# Tuning a nanobody against a winged helix-turn-helix protein

The surface this nanobody covers combines a helical face, where charged and nonpolar side chains mix, with nearby loops and a strand whose edge is open to backbone pairing. It belongs to a winged helix-turn-helix domain-containing protein from Oscillospiraceae.

Target sequence: MNERETQKKIILEHLTAGEKLTPADAFRLTGSTRLSARIYDLRRDGYVINTEMITVRNRFGRTATVAQYSMEANSIEQVQ

Starting nanobody: QVQLQESGGGLVQPGGSLRLSCAASGSTDEILYMGWYRQTPGNQRELVATIYDSGLITYADSLKGRFTISRENAENTVYLQMNSLKPEDTAIYYCKYVAVDPGNRIYIYWGQGTQVTVSS

The two are predicted to dock like this:
Amino acid sequence: MNERETQKKIILEHLTAGEKLTPADAFRLTGSTRLSARIYDLRRDGYVINTEMITVRNRFGRTATVAQYSMEANSIEQVQ
Amino acid sequence: QVQLQESGGGLVQPGGSLRLSCAASGSTDEILYMGWYRQTPGNQRELVATIYDSGLITYADSLKGRFTISRENAENTVYLQMNSLKPEDTAIYYCKYVAVDPGNRIYIYWGQGTQVTVSS
Repeated sequence: MNERETQKKIILEHLTAGEKLTPADAFRLTGSTRLSARIYDLRRDGYVINTEMITVRNRFGRTATVAQYSMEANSIEQVQ
Repeated sequence: QVQLQESGGGLVQPGGSLRLSCAASGSTDEILYMGWYRQTPGNQRELVATIYDSGLITYADSLKGRFTISRENAENTVYLQMNSLKPEDTAIYYCKYVAVDPGNRIYIYWGQGTQVTVSS
């Protein structure tokens, strides 16, 4: 499994667990700054992934707007 | 498809330890993760710990340091080592198994649950 597919799987694992991921989260998980590219890949695979733009603050009070990705619980089939 | 066998629950005194196990068997799709949840009457199931197929591990913040999730290498069996147990840890503990099929559909399987009771 190549690096791109490994990163994609790790992101899928955490989204399906109900985690909401920002680029900083994805970097901690995969070492990659390419979260939006992996989300594009997952959407092409048919996963329903939402983007929410959120505001974050640093310790100096400066703000930035970043994407936060999540997967809806109703897009996951329950078997038992 | 997937069958989950949980064991290791029971009655224990405060400060004691228990080790839960969950073995997954059957024809399976590609695993994403396994984990443990717990539930008290009248409440939603809450996360205890997740171990991802990638090897990453997540714990509920309030339980970190007392509980340890682990997995047998190359096997679909996970364990939850619970130390320093408190009365508030009393709950039904459920194993969760999550996989993806070739059509990219996500499936969640739950175990039957095992009771853990911490009482003096």

Residues are numbered sequentially along each chain, not by an antibody scheme. Every structure and binding effect here comes from computation, and none has been measured.

At the start, the binder's CDR1 and CDR2 loops cover the target helix from K9 to A17. CDR3 rests against target Y47 and pairs with the target strand at E77 and V79. All swaps are in the binder, and each variant is built on the best design so far.

## Variant 1

With L56→P and I106→M, is predicted binding lost?

Yes, it declines, and the starting design stays. Binder L56 only grazes target H14 and L29, whereas binder I106 nestles among target L12, T16, Y47 and I76. The variant has no reliable modelled pose, and neither swap can be singled out.

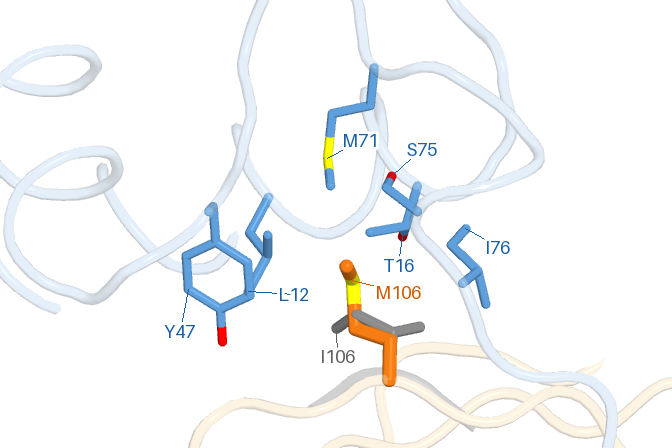
I106→M near target L12, T16, Y47 and I76, with the old side chain gray, the new one orange and target residues blue. Only one of the repeated predictions is pictured each time, with dashes for its possible hydrogen bonds; some don't hold up in repeat predictions, and the text doesn't count them.

## Variant 2

Which way does computed affinity move with L32→E and D53→S?

Sharply downward, so both swaps are dropped. Binder L32 lies against target K9, L12 and E13, and binder D53 forms a salt bridge with that lysine. The variant cannot be placed with confidence, but a carboxylate at position 32 would plausibly fit poorly beside target L12 and E13.

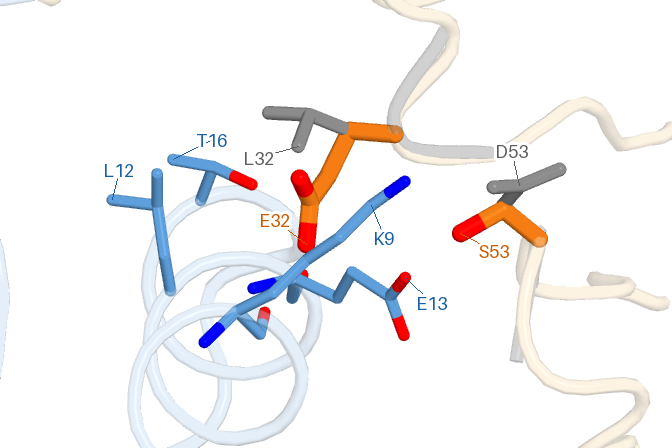
L32→E and D53→S overlaid on the earlier pose, with target K9, L12, E13 and T16.

## Variant 3

Can N104→S with Y107→F be regarded as beneficial for modelled binding?

No, the pair is inconsequential and is not kept. Like asparagine, binder S104 hydrogen-bonds to the backbone of target D45 and touches target Y47. Binder F107 loses contact with target E77 but retains target V79. These conservative replacements seem to do much the same job.

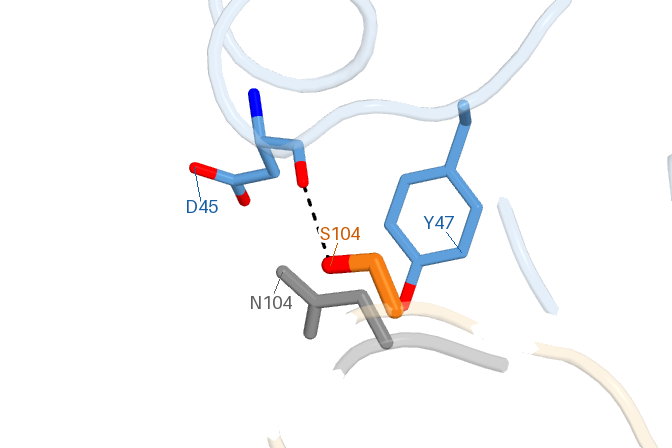
N104→S beside target D45 and Y47.

## Variant 4

What effect do D53→N and N104→Y have on predicted affinity?

It decreases greatly, leaving the starting design in place. Position 53 loses the charge that pairs with target K9, and a large ring replaces the compact amide beside target D45 and Y47. Crowding is possible, but no dependable pose emerges to show it.

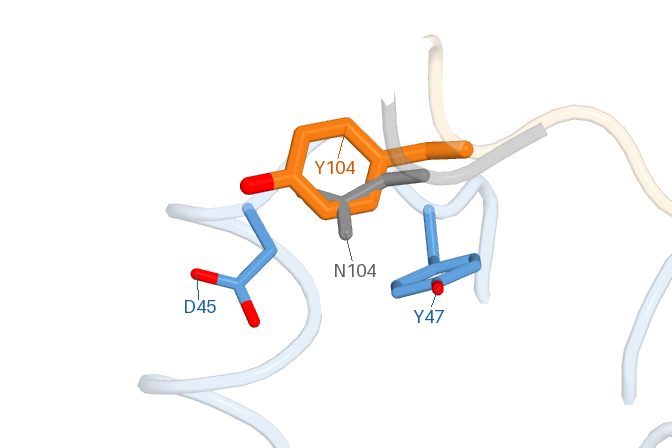
N104→Y beside target D45 and Y47.

## Variant 5

Suppose you introduce I31→L and Y52→F. What is expected to happen to binding?

Predicted binding increases greatly, and this becomes the best design so far. Binder L31 keeps the backbone hydrogen bond to target K9. Binder F52 still covers target E13, H14 and A17 but, lacking a hydroxyl, gives up the hydrogen bond to target E19. Binder L56 also settles against target H14, and binder N104 against target D45.

The ring seems to matter more than its hydroxyl, although the gain cannot be assigned to either swap alone.

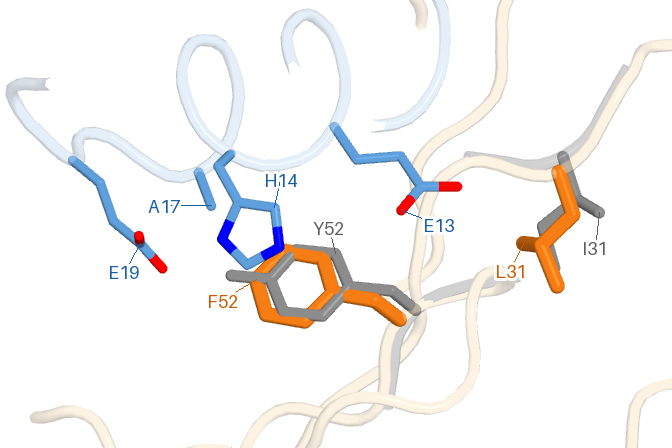
Y52→F and I31→L, shown with target E13, H14, A17 and E19.

## Variant 6

Is the version with N104→Q and Y109→A predicted to outdo the best design so far?

No, it is modelled as a poorer binder and set aside. Binder Q104 hydrogen-bonds to target Y47 but loses asparagine's snug fit against target D45 and Y47. Binder A109 scarcely reaches target V79, where tyrosine rests. Either loss of packing could outweigh the contacts gained elsewhere.

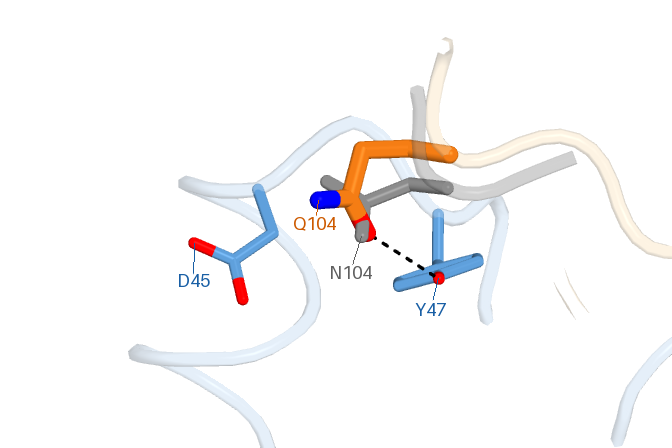
N104→Q beside target D45 and Y47.

## Variant 7

With I106→F, is predicted binding lost?

Yes, it declines steeply, so isoleucine stays. Binder I106 fits against target T16, Y47 and I76. The ring reaches target L12 and M71 but leaves I76, while binder L32 loses contact with target K9 and L12. This suggests that the site takes an aromatic group only by disturbing its neighbours.

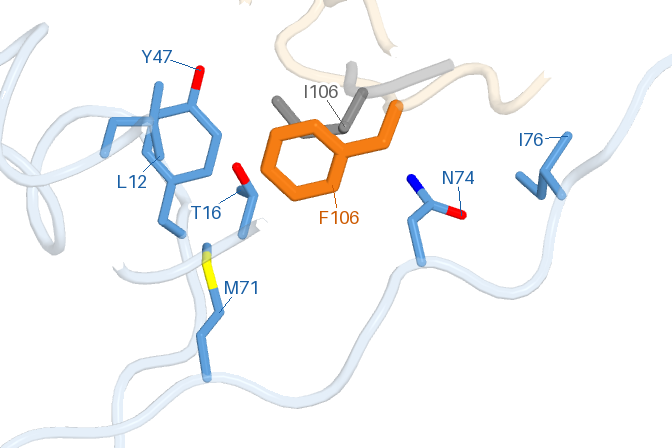
I106→F among target L12, T16, Y47, M71 and I76.

## Variant 8

Which way does modelled affinity move with S54→G and N104→P?

Far downward, and neither swap is kept. Glycine loses serine's contact with target I10 and its hydrogen bond to target E13. Proline still sits against target D45 and Y47, but the backbone hydrogen bond to Y47 disappears, as might be expected of a residue with no backbone NH. Both losses may contribute.

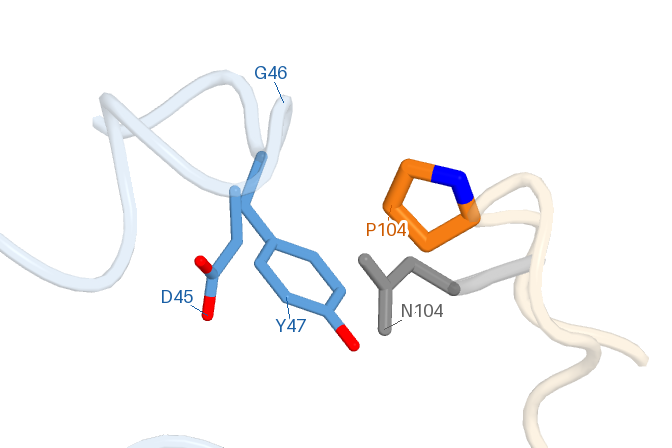
N104→P beside target D45, G46 and Y47.

## Variant 9

Can D53→Q be considered beneficial for predicted engagement of the target?

No, it is strongly detrimental, and aspartate remains. Binder D53 forms a salt bridge with target K9, though it also lies near the like charge of target E13. The longer, neutral glutamine hardly meets either. The missing bridge is a tempting explanation, but this swap alters length as well as charge.

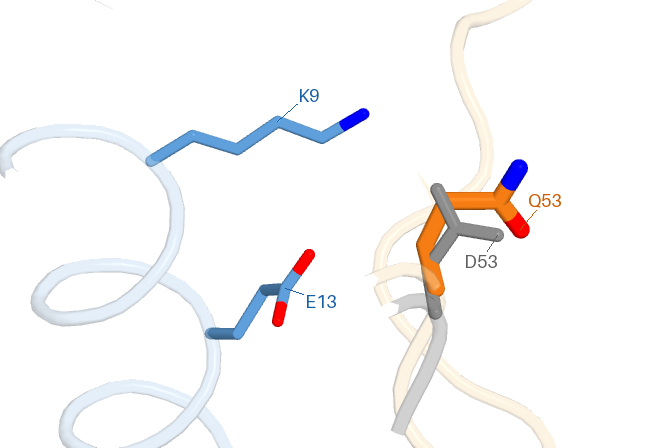
D53→Q near target K9 and E13.

## Variant 10

How do F52→Y and I108→K affect computed affinity?

It decreases, so both are discarded. Binder Y52 regains the hydrogen bond to target E19. At position 108, backbone pairing shifts from target E77 and V79 to I76 and Q78, and binder Y107 and Y109 both lose target V79. The slipped strand pairing may be costly, though the restored hydroxyl could share the blame.

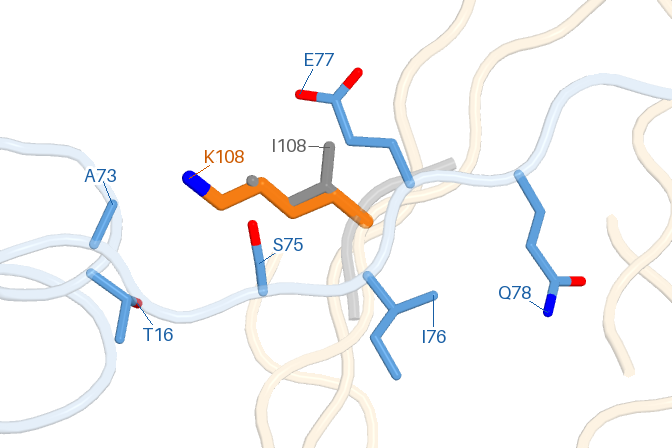
I108→K beside target I76, E77 and Q78.

## Variant 11

If you introduce L32→H, what happens to modelled binding?

It falls sharply, and leucine is retained. Binder L32 lies against target K9, L12 and E13, whereas the histidine variant finds no trustworthy pose. Together with the glutamate in variant 2, this suggests that the patch prefers an aliphatic side chain to a polar one.

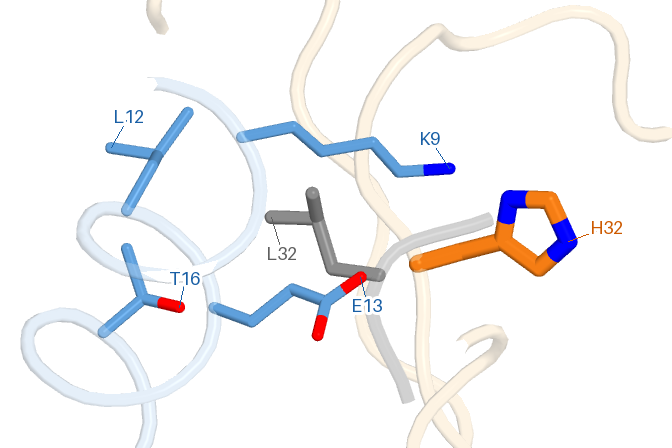
L32→H overlaid on the earlier pose, with target K9, L12, E13 and T16.

## Variant 12

Is the version with S54→A and I106→L expected to outdo the best design so far?

No, it is predicted to bind far more poorly and is dropped. Binder A54 cannot make serine's side-chain hydrogen bond to target E13 and no longer meets target I10. Binder L106 keeps isoleucine's packing partners and adds a backbone bond to target E77. The contacts point toward position 54, as they partly do in variant 8, but neither variant isolates it.

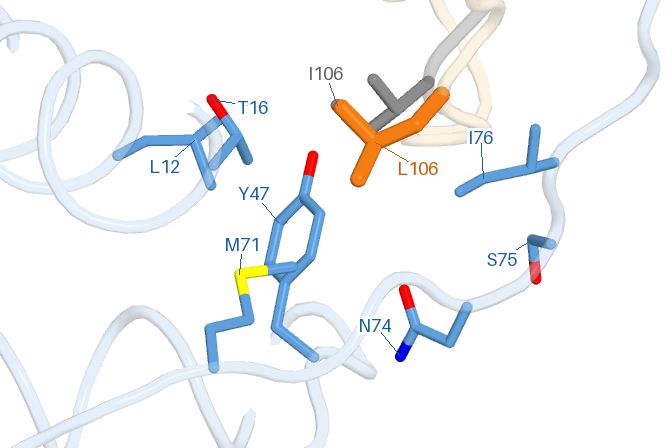
I106→L among target L12, T16, Y47 and I76.

## Variant 13

With I108→E, is predicted binding lost?

No, it improves, making this the best design so far. Like isoleucine, binder E108 lies against target I76 and Q78 and pairs with the backbone of target E77 and V79. Elsewhere, binder Y107 gains contact with target E77, while binder N104 loses its packing against target D45. These small shifts do not clearly explain the gain.

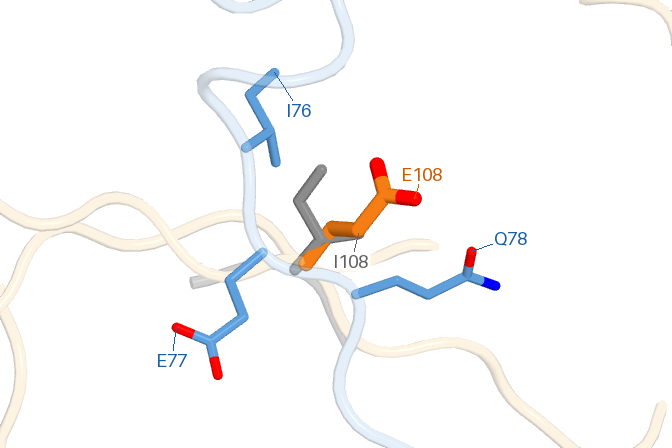
I108→E beside target I76, E77 and Q78.

## Variant 14

In which direction does computed affinity move with Y33→A?

Downward, so the swap is not carried forward. Binder Y33 covers target T16 and A17 and hydrogen-bonds to the T16 backbone. Alanine makes no lasting contact, probably because it is too short to reach the helix.

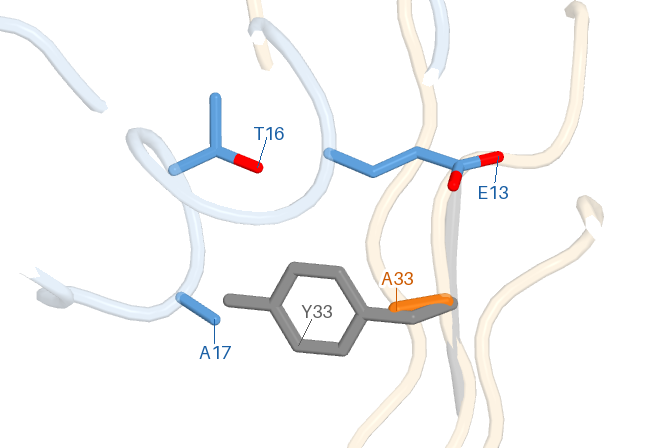
Y33→A near target E13, T16 and A17.

## Variant 15

Do I106→Y and Y107→N count as beneficial for modelled binding?

No, they are strongly detrimental and are left behind. Binder Y106 leaves target Y47 and I76 for M71, E72 and N74, and binder N107 loses tyrosine's hold on target E77 and V79. Backbone bonds from binder positions 106 and 108 to target E77 also vanish. As in variant 7, a ring at 106 seems disruptive, although the second swap may add to the damage.

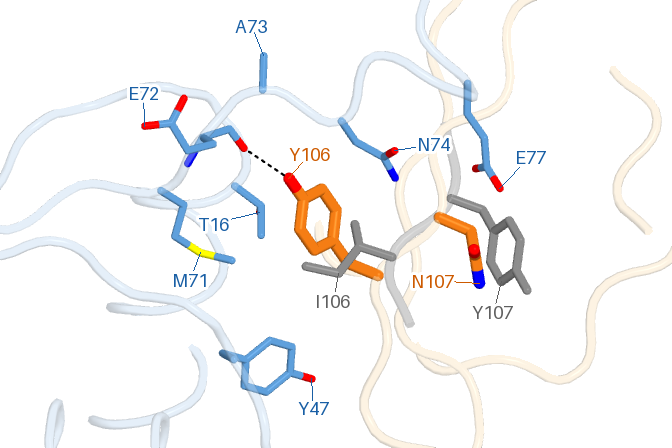
I106→Y and Y107→N with target T16, Y47, M71, E72, N74 and E77.

## Variant 16

What effect does D53→G have on predicted affinity?

There is no discernible effect, and the best design so far keeps aspartate. Glycine gives up the salt bridge to target K9 but also removes a negative charge near target E13, so the two changes may cancel. The bridge therefore looks dispensable, and glutamine's result in variant 9 may reflect its bulk, though the contacts do not establish this.

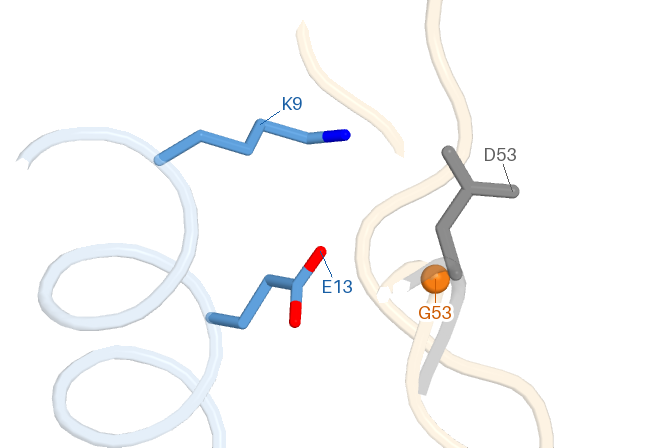
D53→G near target K9 and E13.

## Variant 17

Suppose you make F52→D and Y107→G. What happens to computed binding?

It decreases greatly, and both rings stay. Binder F52 covers target E13, H14 and A17, while binder Y107 leans on target E77 and V79. No convincing pose is found without them. Lost packing is a plausible cause, as is placing aspartate near target E13 and E19.

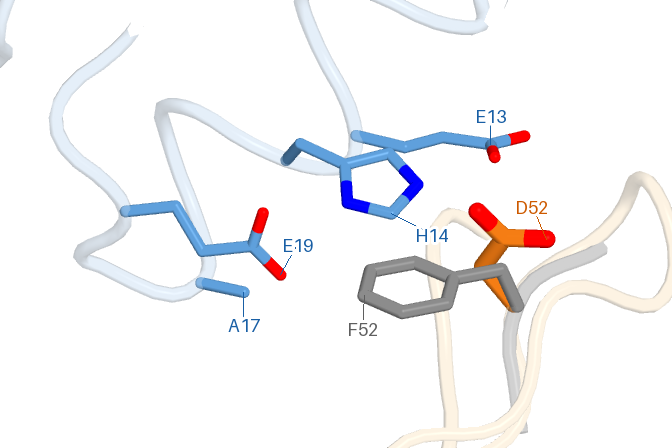
F52→D overlaid on the earlier pose, with target E13, H14, A17 and E19.

## Variant 18

Is the version with Y33→N and L56→Y predicted to outdo the best design so far?

Yes, it is modelled as the better binder, and both swaps are kept. Binder N33 retains tyrosine's contact with target A17 and now hydrogen-bonds to the target's T16 side chain and E13 backbone. Binder Y56 spans target H14 and L29, where leucine rests only on H14. Binder T58 also gains a hydrogen bond to target E19. Either swap, or both, could supply the improvement.

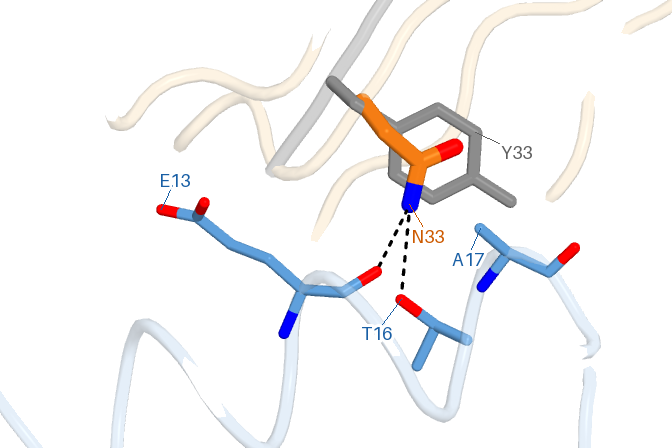
Y33→N beside target E13, T16 and A17.

## The resulting design

The best design overall is variant 18, which carries I31→L, Y33→N, Y52→F, L56→Y and I108→E. It is predicted to bind far better than the starting nanobody, with a confidently modelled interface.

Final sequence: QVQLQESGGGLVQPGGSLRLSCAASGSTDELLNMGWYRQTPGNQRELVATIFDSGYITYADSLKGRFTISRENAENTVYLQMNSLKPEDTAIYYCKYVAVDPGNRIYEYWGQGTQVTVSS

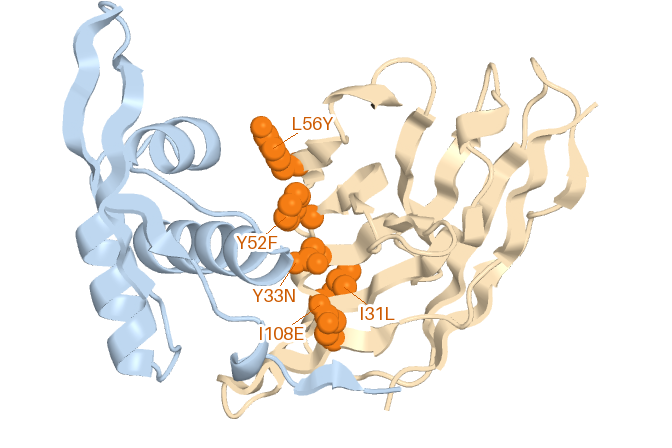
The whole final complex, with the target pale blue, the binder pale orange and side chains that differ from the start as orange spheres.

## What this target wants from a binder

Against the target helix, the predictions favor leucine at binder position 32, phenylalanine at 52 and a serine at 54 that hydrogen-bonds to target E13. They also favor a side chain at 33 that reaches target T16 and A17, with asparagine doing well alongside tyrosine at 56. Phenylalanine's advantage is likewise seen only in combination, with leucine at 31.

Along the target strand, they favor isoleucine at binder position 106, tucked between target T16, Y47 and I76, and glutamate at 108 with its backbone paired to target E77 and V79. A small polar residue at 104 and aromatic residues at 107 and 109 appear suitable, though that evidence comes from paired swaps.

The predictions argue against polar residues at binder position 32, alanine at 33, rings at 106 and changes that shift the strand pairing. At 53 they accept aspartate or glycine but disfavor glutamine, suggesting that fit matters more there than the salt bridge.